# Antibody mutations against a bacterial fumarylacetoacetase-like domain

This site poses a problem of mixed charge. Aspartates and arginines lie close together among small nonpolar patches, so a charged side chain that finds a partner may also meet a like charge. The target is a bacterial fumarylacetoacetase-like C-terminal domain-containing protein, and the binder is an antibody Fv. All structures and binding effects here come from computation, not measurement.

Target sequence: MKVIAFDRTPDSPLDMPLGADIMPDSAIIKDSKPFFLPPLSDNWDYYICPAFRVSRLGKNIGVRFAPRYIDAVTAAVITRPVDALDLWSDRSAGLLNIYEGAVIIGDWQSLDILSADTRITIGDTSTEAGNAFEQACSLLAATAAIGTIKIGDIIIPCRRHFARNLPLDTRLNCSIDSTPLLTLKIK

Starting Fv: VH: EVQLVESGGGVVQPGGSLRLSCAASGFTISDATMHWVRQAPGKGLEWVSVIGVRRDKIYYADSVKGRFSISRDDSKNSLYLQMNSLRTEDTALYYCAKNALLEDSSTGERRSVMGVWGQGTTVTVSS VL: QSVLTQPPSASGTPGQRVTISCSGSSSNIVGPLINWYQQLPGTAPKLLIYSNNQRPSGVPDRFSGSKSGTSASLAISGLQSEDEADYYCAAKNFNLVEVFGGGTKLTVL

Structure prediction before any mutation:
Amino acid sequence: MKVIAFDRTPDSPLDMPLGADIMPDSAIIKDSKPFFLPPLSDNWDYYICPAFRVSRLGKNIGVRFAPRYIDAVTAAVITRPVDALDLWSDRSAGLLNIYEGAVIIGDWQSLDILSADTRITIGDTSTEAGNAFEQACSLLAATAAIGTIKIGDIIIPCRRHFARNLPLDTRLNCSIDSTPLLTLKIK
Amino acid sequence: EVQLVESGGGVVQPGGSLRLSCAASGFTISDATMHWVRQAPGKGLEWVSVIGVRRDKIYYADSVKGRFSISRDDSKNSLYLQMNSLRTEDTALYYCAKNALLEDSSTGERRSVMGVWGQGTTVTVSS
Amino acid sequence: QSVLTQPPSASGTPGQRVTISCSGSSSNIVGPLINWYQQLPGTAPKLLIYSNNQRPSGVPDRFSGSKSGTSASLAISGLQSEDEADYYCAAKNFNLVEVFGGGTKLTVL
Repeated sequence: MKVIAFDRTPDSPLDMPLGADIMPDSAIIKDSKPFFLPPLSDNWDYYICPAFRVSRLGKNIGVRFAPRYIDAVTAAVITRPVDALDLWSDRSAGLLNIYEGAVIIGDWQSLDILSADTRITIGDTSTEAGNAFEQACSLLAATAAIGTIKIGDIIIPCRRHFARNLPLDTRLNCSIDSTPLLTLKIK
Repeated sequence: EVQLVESGGGVVQPGGSLRLSCAASGFTISDATMHWVRQAPGKGLEWVSVIGVRRDKIYYADSVKGRFSISRDDSKNSLYLQMNSLRTEDTALYYCAKNALLEDSSTGERRSVMGVWGQGTTVTVSS
Repeated sequence: QSVLTQPPSASGTPGQRVTISCSGSSSNIVGPLINWYQQLPGTAPKLLIYSNNQRPSGVPDRFSGSKSGTSASLAISGLQSEDEADYYCAAKNFNLVEVFGGGTKLTVL
């Protein structure tokens, strides 16, 4: 199981060349388990992102077939230590993604809840889902052209909201519309 | 407006002690990473110590470890540097500095820099 | 010796372009990104360039930074008499604390 998080914004063209972060399963926090801040940086930021679960094994998946490979959506938080670019060289940039809590995944929901107007909220900030599912399908197909997509893989198609200053010693509730998906507990 | 004002410098003999203060205004001192940086007469900048926001992130330059102690007092919104066992090579202008978080335009991620400096306070260690 | 090496001095005449070098970044001691600080005579240092080539608000565009490999450069175009100052490069060690170069005294002739 792996997370593939694309360096794309809601306004990014679907055919634009992309950066991507690969996160191992050990970097995932789920089930509202606490995030113990690594001693990597004194300050932390985060992104609020939609995340999509892969439900089928596949290779060389055409974009028109990509929807068959995704069965669920949730809200995700990608954490970023301030000064991340100072900690690792270009050749070591992937090590930025291995700490527990690099990605925090909420409870999975049916794709039926998702429309362009669906809101993803953490704390008092929110963003619209927009074209996130279309982007996830496009990116799943692009990924499948290179390697194998496996059951349980997670596609994070774009950054929806960048938030500054991950709150210390607090709880942040995350929801899709009015449905609670996770409580981010920072220790 | 963010401002930092150092005080407590003076003349002291080798082996003596001084406590430097840095009064902060325009922000809460416990919310920011704070530094002491010194500059010997006619010399370059030398980082001395840092105190972070959380997890007791305190570091010292090797040249001052065991002799200097950084602290802050949230009720007075002030940063301190307790300097013990002073040596002639500690003679310098001592600045306090606050980190500012600036966005990297290529990635959107933030980086810290020493964005706000005080005017400095002079420490002279001589017999 | 400083981990980051700068020439001790540089000079130029008004209107010229001057460069100041900084070597030793991207090592086992300091990271890859260079900041530059300006210190006018009798004043505290001021941030001039961050992340190799980015200018904070209020810094004139005649100041620019670049980096190739482990060597960084500060360029000042259209040199003015008020640019006479000490210039320090800095990079972060792996405790995210800035390590300063030795400084370069720029004289405007």

Numbering is sequential along each chain. Each variant is compared with the parent sequence, the best design up to that point.

## Heavy-chain Arg54 to His

Predicted affinity falls sharply with this CDR-H2 mutation, and no reliable pose emerges. Arg54 lies against target Leu37 and Leu168 and hydrogen-bonds to the backbone of Ser41 and Asp42. The shorter histidine probably cannot span these partners.

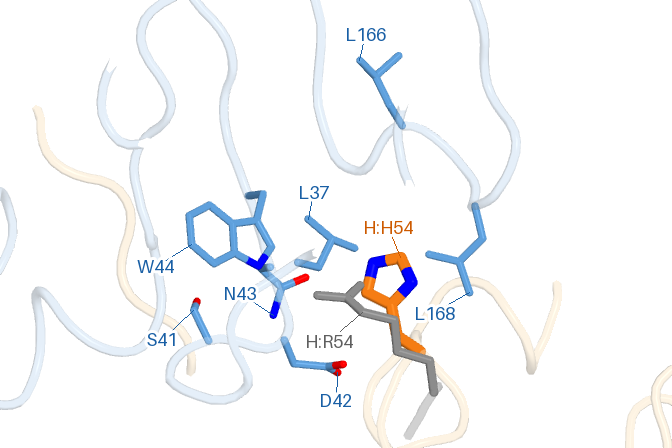
Heavy-chain Arg54 to His near target Leu37, Ser41, Asp42 and Leu168, with the old side chain gray, the new one orange and target residues blue. Only one of the repeated predictions is pictured each time, with dashes for its possible hydrogen bonds; the description keeps to bonds found in a majority of the models.

## Heavy-chain Arg54 to Thr and Arg110 to Tyr, light-chain Leu33 to Asn

This variant is expected to be a much weaker binder, and its placement is uncertain. Besides Arg54, it gives up CDR-H3 Arg110, which pairs with target Asp45 and hydrogen-bonds to Asn165, and CDR-L1 Leu33, which rests on target Asp86. Any of these losses could contribute.

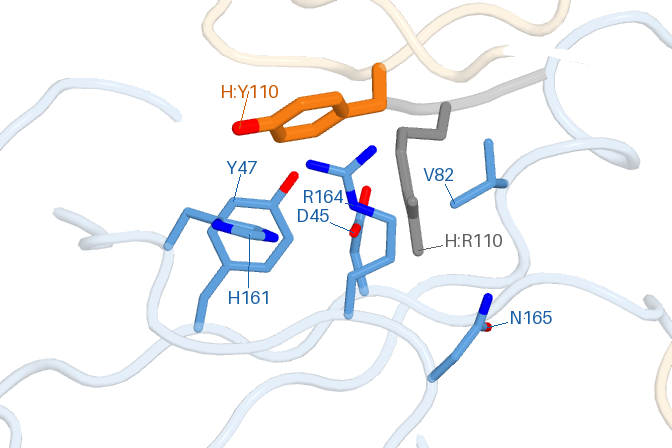
Heavy-chain Arg110 to Tyr near target Asp45, Arg164 and Asn165.

## Heavy-chain Arg110 to Phe

Predicted affinity drops steeply, leaving no trustworthy pose. Although Arg110 sits near the like charge of target Arg164, its bonds to Asp45 and Asn165 appear to matter more in this parent. A phenyl ring can make neither.

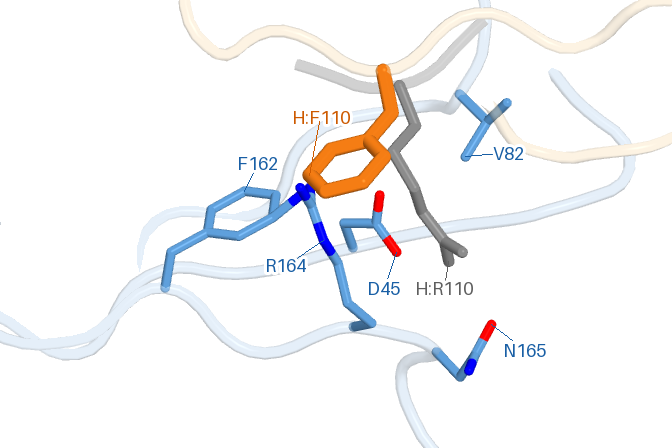
Heavy-chain Arg110 to Phe, overlaid on the parent's pose, near target Asp45, Arg164 and Asn165.

## Heavy-chain Leu101 to Phe and Glu109 to Asp, light-chain Leu33 to Lys

Predicted affinity rises, and this variant becomes the parent sequence. In CDR-H3, Phe101 keeps leucine's contact with target Asn43 and adds Val82, while Asp109 retains the salt bridge to target Arg80 and touches Leu85. Light-chain Lys33 still rests on target Asp86, but adds a backbone hydrogen bond there, another to the Trp88 backbone and a salt bridge to Asp90. Its amine plausibly suits this acidic stretch, though the credit cannot be divided.

The pose also shifts. Heavy-chain Thr33 switches from target Asp42 to Asn43, heavy-chain Glu103 loses its salt bridge to target Arg164, and heavy-chain Arg110 lets go of target Asn165.

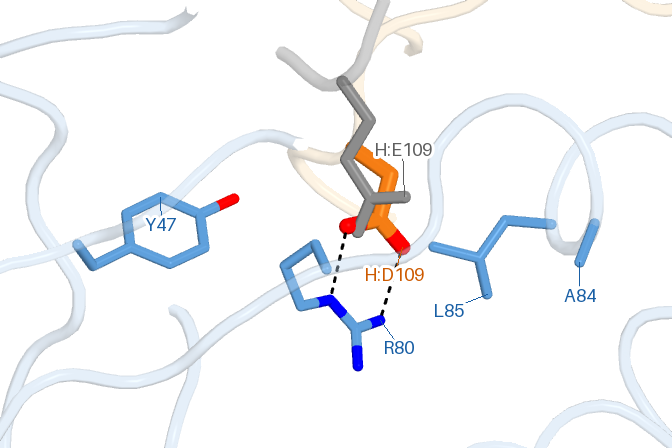
Heavy-chain Glu109 to Asp near target Arg80 and Leu85.

## Heavy-chain Asp109 to Glu, light-chain Lys33 to Asn and Leu96 to Phe

A far weaker binder is expected, with no dependable pose. Glutamate has already paired with target Arg80, so losing the Lys33 bridge to target Asp90 is a likelier cause. Extra bulk at CDR-L3 Leu96, which lies on target Asp42 and Asp83, may also contribute.

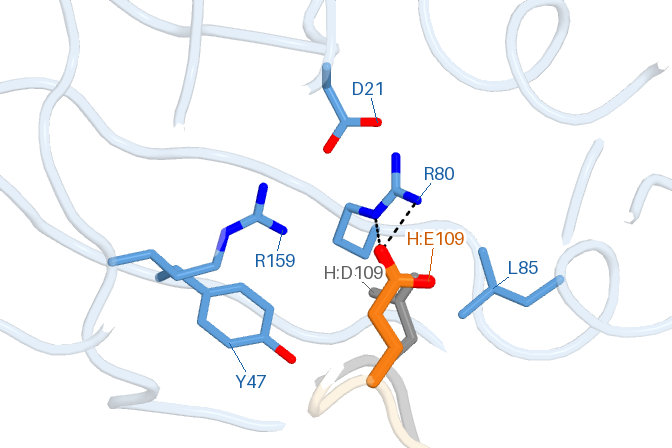
Heavy-chain Asp109 to Glu near target Arg80, Leu85 and Arg159.

## Heavy-chain Thr33 to Ser

Predicted affinity falls. Thr33 in CDR-H1 hydrogen-bonds to target Asn43, whereas serine only grazes it. Both carry a hydroxyl, so threonine's methyl group may help hold it in position.

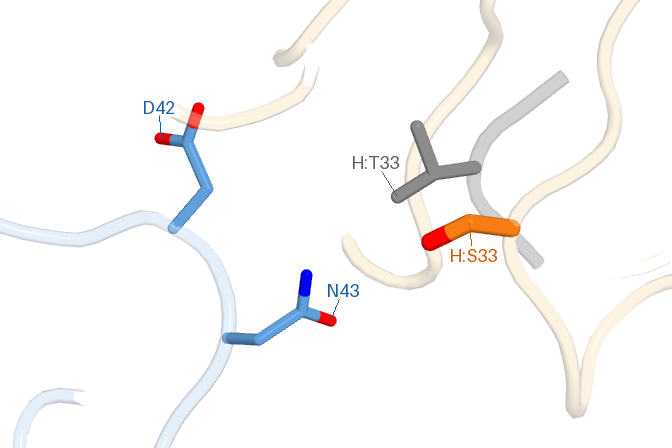
Heavy-chain Thr33 to Ser near target Asp42 and Asn43.

## Light-chain Val30 to Leu

Predicted affinity is essentially unchanged, and the parent stays. This CDR-L1 valine has no consistent target contact, and leucine merely brushes target Ser89, probably too lightly to matter.

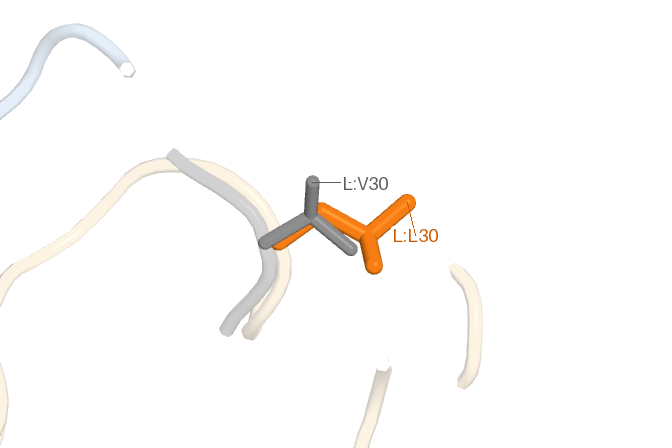
Light-chain Val30 to Leu, with no target residue close enough to draw.

## Heavy-chain Gly52 to Arg and Lys57 to Val, light-chain Lys92 to Leu

Together these lower predicted affinity greatly and leave the pose unresolved. In CDR-H2, Gly52 skims target Asp42 and Lys57 lies against it, so arginine may crowd this loop while valine may fall short. Leucine also removes the salt bridge from CDR-L3 Lys92 to target Asp86.

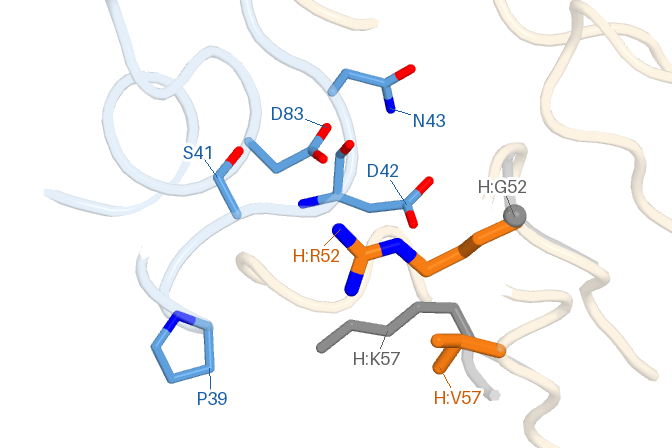
Heavy-chain Gly52 to Arg and Lys57 to Val, overlaid on the parent's pose, near target Pro39, Asp42 and Asn43.

## Heavy-chain Gly52 to Val and Gly108 to Ala, light-chain Phe94 to Leu

The variant is expected to be a much weaker binder. Val52 presses on target Asp42, and CDR-H3 Ala108 makes backbone hydrogen bonds to target Asp7 and Tyr47, where glycine made only slight contact with Tyr47. CDR-L3 Leu94 loses a faint contact with target Leu87.

Despite the additions, heavy-chain Val53 and Arg54 lose their backbone hydrogen bonds to target Asp42, and heavy-chain Thr33 loses its bond to target Asn43. Valine may wedge these loops apart, though it is not tested alone.

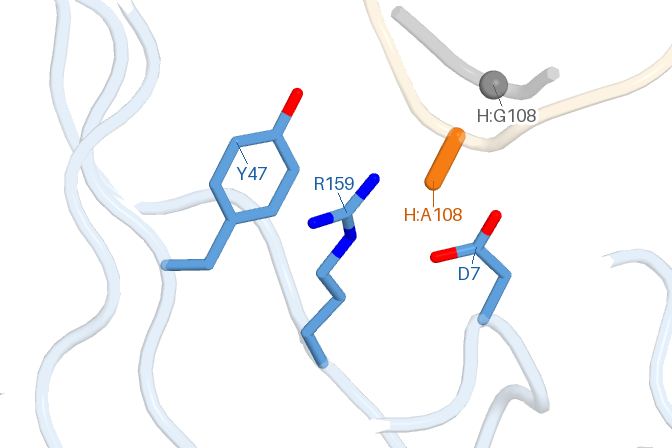
Heavy-chain Gly108 to Ala near target Asp7, Tyr47 and Arg159.

## Heavy-chain Lys57 to Gln and Phe101 to Val, light-chain Lys33 to Ile

Predicted affinity falls a long way, with no settled pose. Glutamine removes a positive charge beside target Asp42, valine offers less surface to target Asn43 and Val82, and isoleucine cannot pair with target Asp90. Their separate costs are unknown.

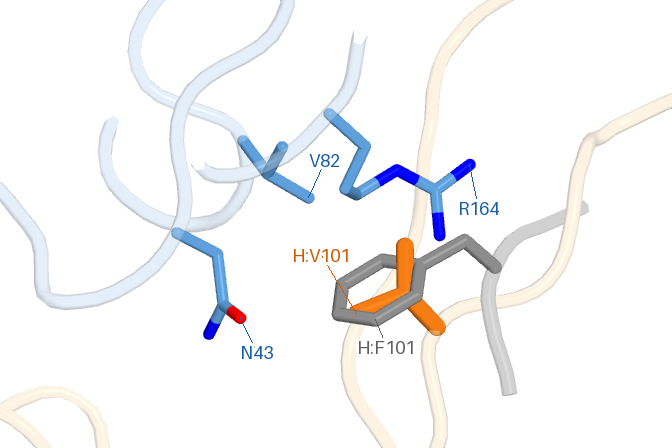
Heavy-chain Phe101 to Val near target Asn43, Val82 and Arg164.

## Heavy-chain Arg54 to Ala and Arg110 to Asp, light-chain Lys33 to Met

Much weaker binding is predicted, and the pose is unreliable. Aspartate might relieve the repulsion between Arg110 and target Arg164, but would sit near target Asp45. Alanine strips the side chain from a residue whose backbone bonds to target Asp42, and methionine has roughly lysine's length without its charge.

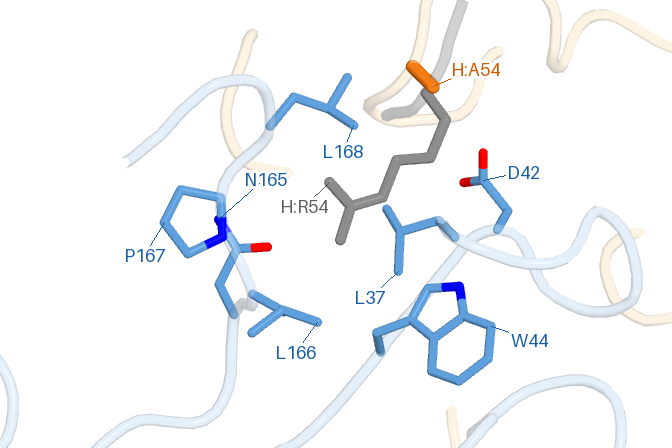
Heavy-chain Arg54 to Ala, overlaid on the parent's pose, near target Leu37, Asp42 and Leu168.

## Heavy-chain Arg110 to Met, light-chain Gly31 to Asp and Lys33 to Ser

Predicted affinity declines severely, without a credible pose. Methionine removes the like charge near target Arg164. However, CDR-L1 loses its lysine and gains an acid at Gly31, which skirts target Asp86 through Ser89. Repulsion there could mask any benefit.

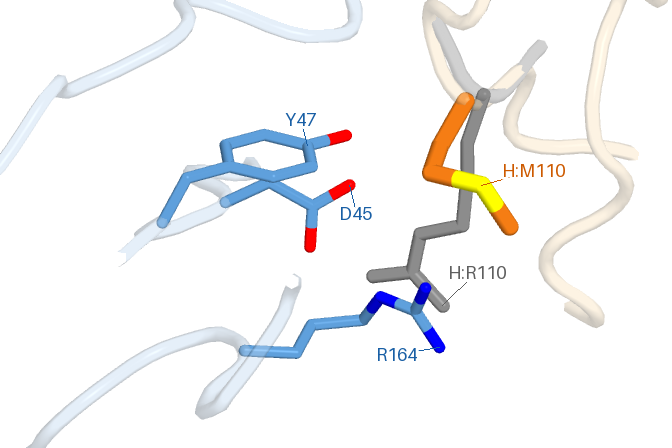
Heavy-chain Arg110 to Met near target Asp45, Tyr47 and Arg164.

## Heavy-chain Arg110 to Phe in the current parent

Predicted affinity rises sharply, and this variant is the new parent sequence. In the shifted pose, Arg110 has no steady salt bridge to target Asp45 but remains near Arg164. Phenylalanine removes that repulsion and lies against target His161. Heavy-chain Gly108 gains a backbone hydrogen bond to target Tyr47, and light-chain Lys33 replaces heavy-chain Arg111 in bonding to the target's Leu85 backbone.

The same mutation lowers predicted affinity in the starting design, probably because arginine still has polar partners to lose there.

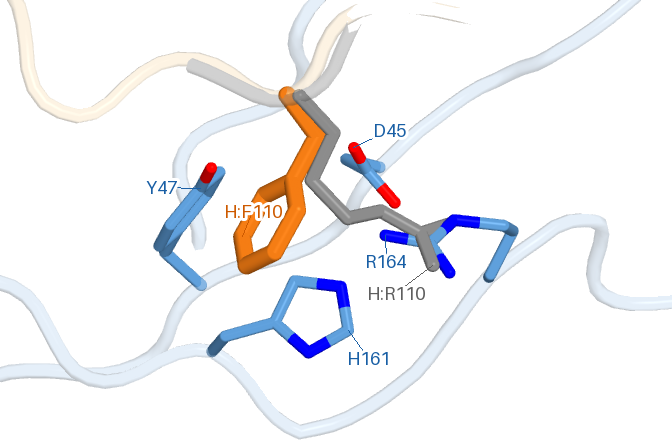
Heavy-chain Arg110 to Phe near target Asp45, His161 and Arg164.

## Heavy-chain Ser106 to Arg

Predicted affinity holds about level, so the parent is retained. This CDR-H3 serine has no steady contact, while arginine reaches target Asp90. Light-chain Lys33 already pairs with that aspartate, so a second salt bridge may add little. Light-chain Leu96 also loses contact with target Asp83.

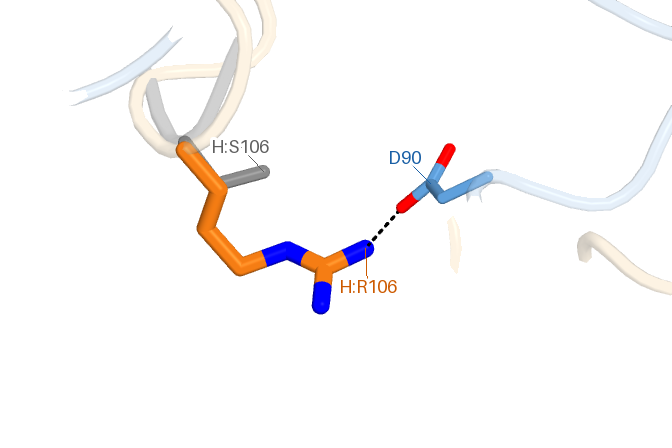
Heavy-chain Ser106 to Arg near target Asp90.

## Heavy-chain Phe101 to Trp and Arg111 to Lys, light-chain Pro32 to Phe

This combination is expected to be a far weaker binder, and no convincing pose appears. Phe101 now fits against target Asn43, Val82 and Arg164, where tryptophan may be too large. Arg111 and Pro32 only graze the region around target Asp86, so their contacts explain little, although replacing proline could reshape CDR-L1.

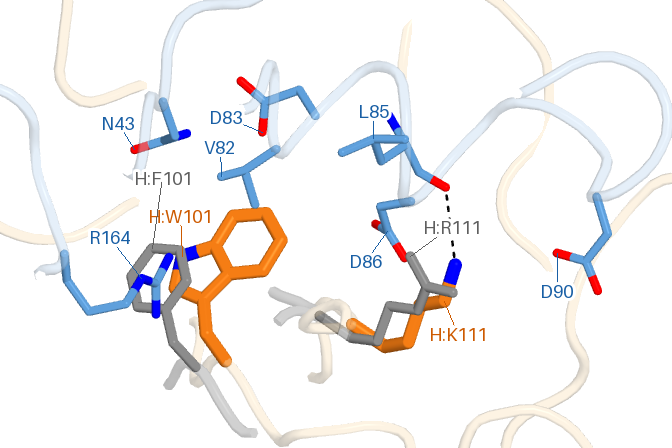
Heavy-chain Phe101 to Trp and Arg111 to Lys near target Asn43, Val82, Asp86 and Arg164.

## Heavy-chain Ser112 to Asp

A weaker binder is expected. Aspartate keeps this CDR-H3 position's backbone hydrogen bond to target Asp86 and adds a bond to Asn43, but brings negative charge close to Asp83. That repulsion may explain why heavy-chain Thr33, heavy-chain Arg54 and light-chain Leu96 lose interactions with target Asn43, Asp42 and Asp83, respectively.

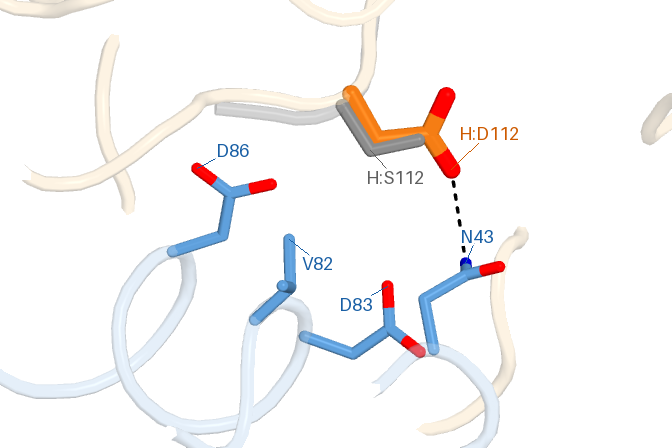
Heavy-chain Ser112 to Asp near target Asn43, Asp83 and Asp86.

## What the target wants from a binder

The best design carries heavy-chain Leu101 to Phe, Glu109 to Asp and Arg110 to Phe, plus light-chain Leu33 to Lys. Its predicted affinity is far above the starting design's, and its interface is modelled with confidence.

Final Fv: VH: EVQLVESGGGVVQPGGSLRLSCAASGFTISDATMHWVRQAPGKGLEWVSVIGVRRDKIYYADSVKGRFSISRDDSKNSLYLQMNSLRTEDTALYYCAKNAFLEDSSTGDFRSVMGVWGQGTTVTVSS VL: QSVLTQPPSASGTPGQRVTISCSGSSSNIVGPKINWYQQLPGTAPKLLIYSNNQRPSGVPDRFSGSKSGTSASLAISGLQSEDEADYYCAAKNFNLVEVFGGGTKLTVL

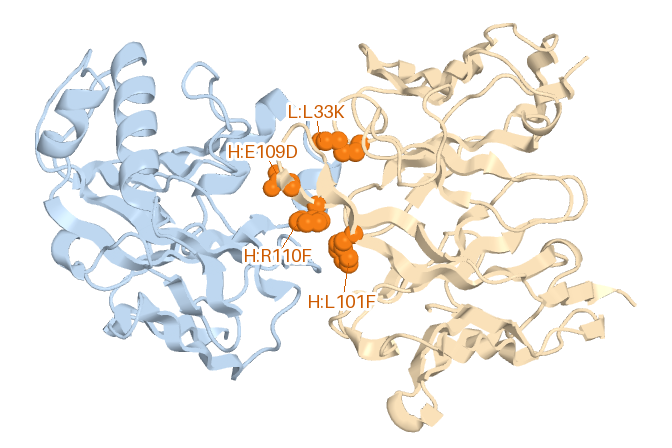
The final complex, with the target pale blue, the binder pale orange and side chains that differ from the start as orange spheres.

Along the target's acidic stretch, the predictions favor light-chain Lys33 for Asp90, Lys92 for Asp86 and a nonpolar Leu96 against Asp83. At the target's basic patch, they favor heavy-chain Asp109 for Arg80 and Arg159, with phenylalanines at heavy-chain 101 and 110 against target Val82 and His161. Phe110 is favored only alongside the earlier mutations.

Around target Asp42 and Asn43, they favor keeping heavy-chain Thr33, the long basic Arg54 and Lys57, and the backbone bonds from Val53 and Arg54. They disfavor an acid at heavy-chain 112. Bulk at heavy-chain 52 and loss of the light-chain lysines also look risky, although that evidence comes only from combined mutations.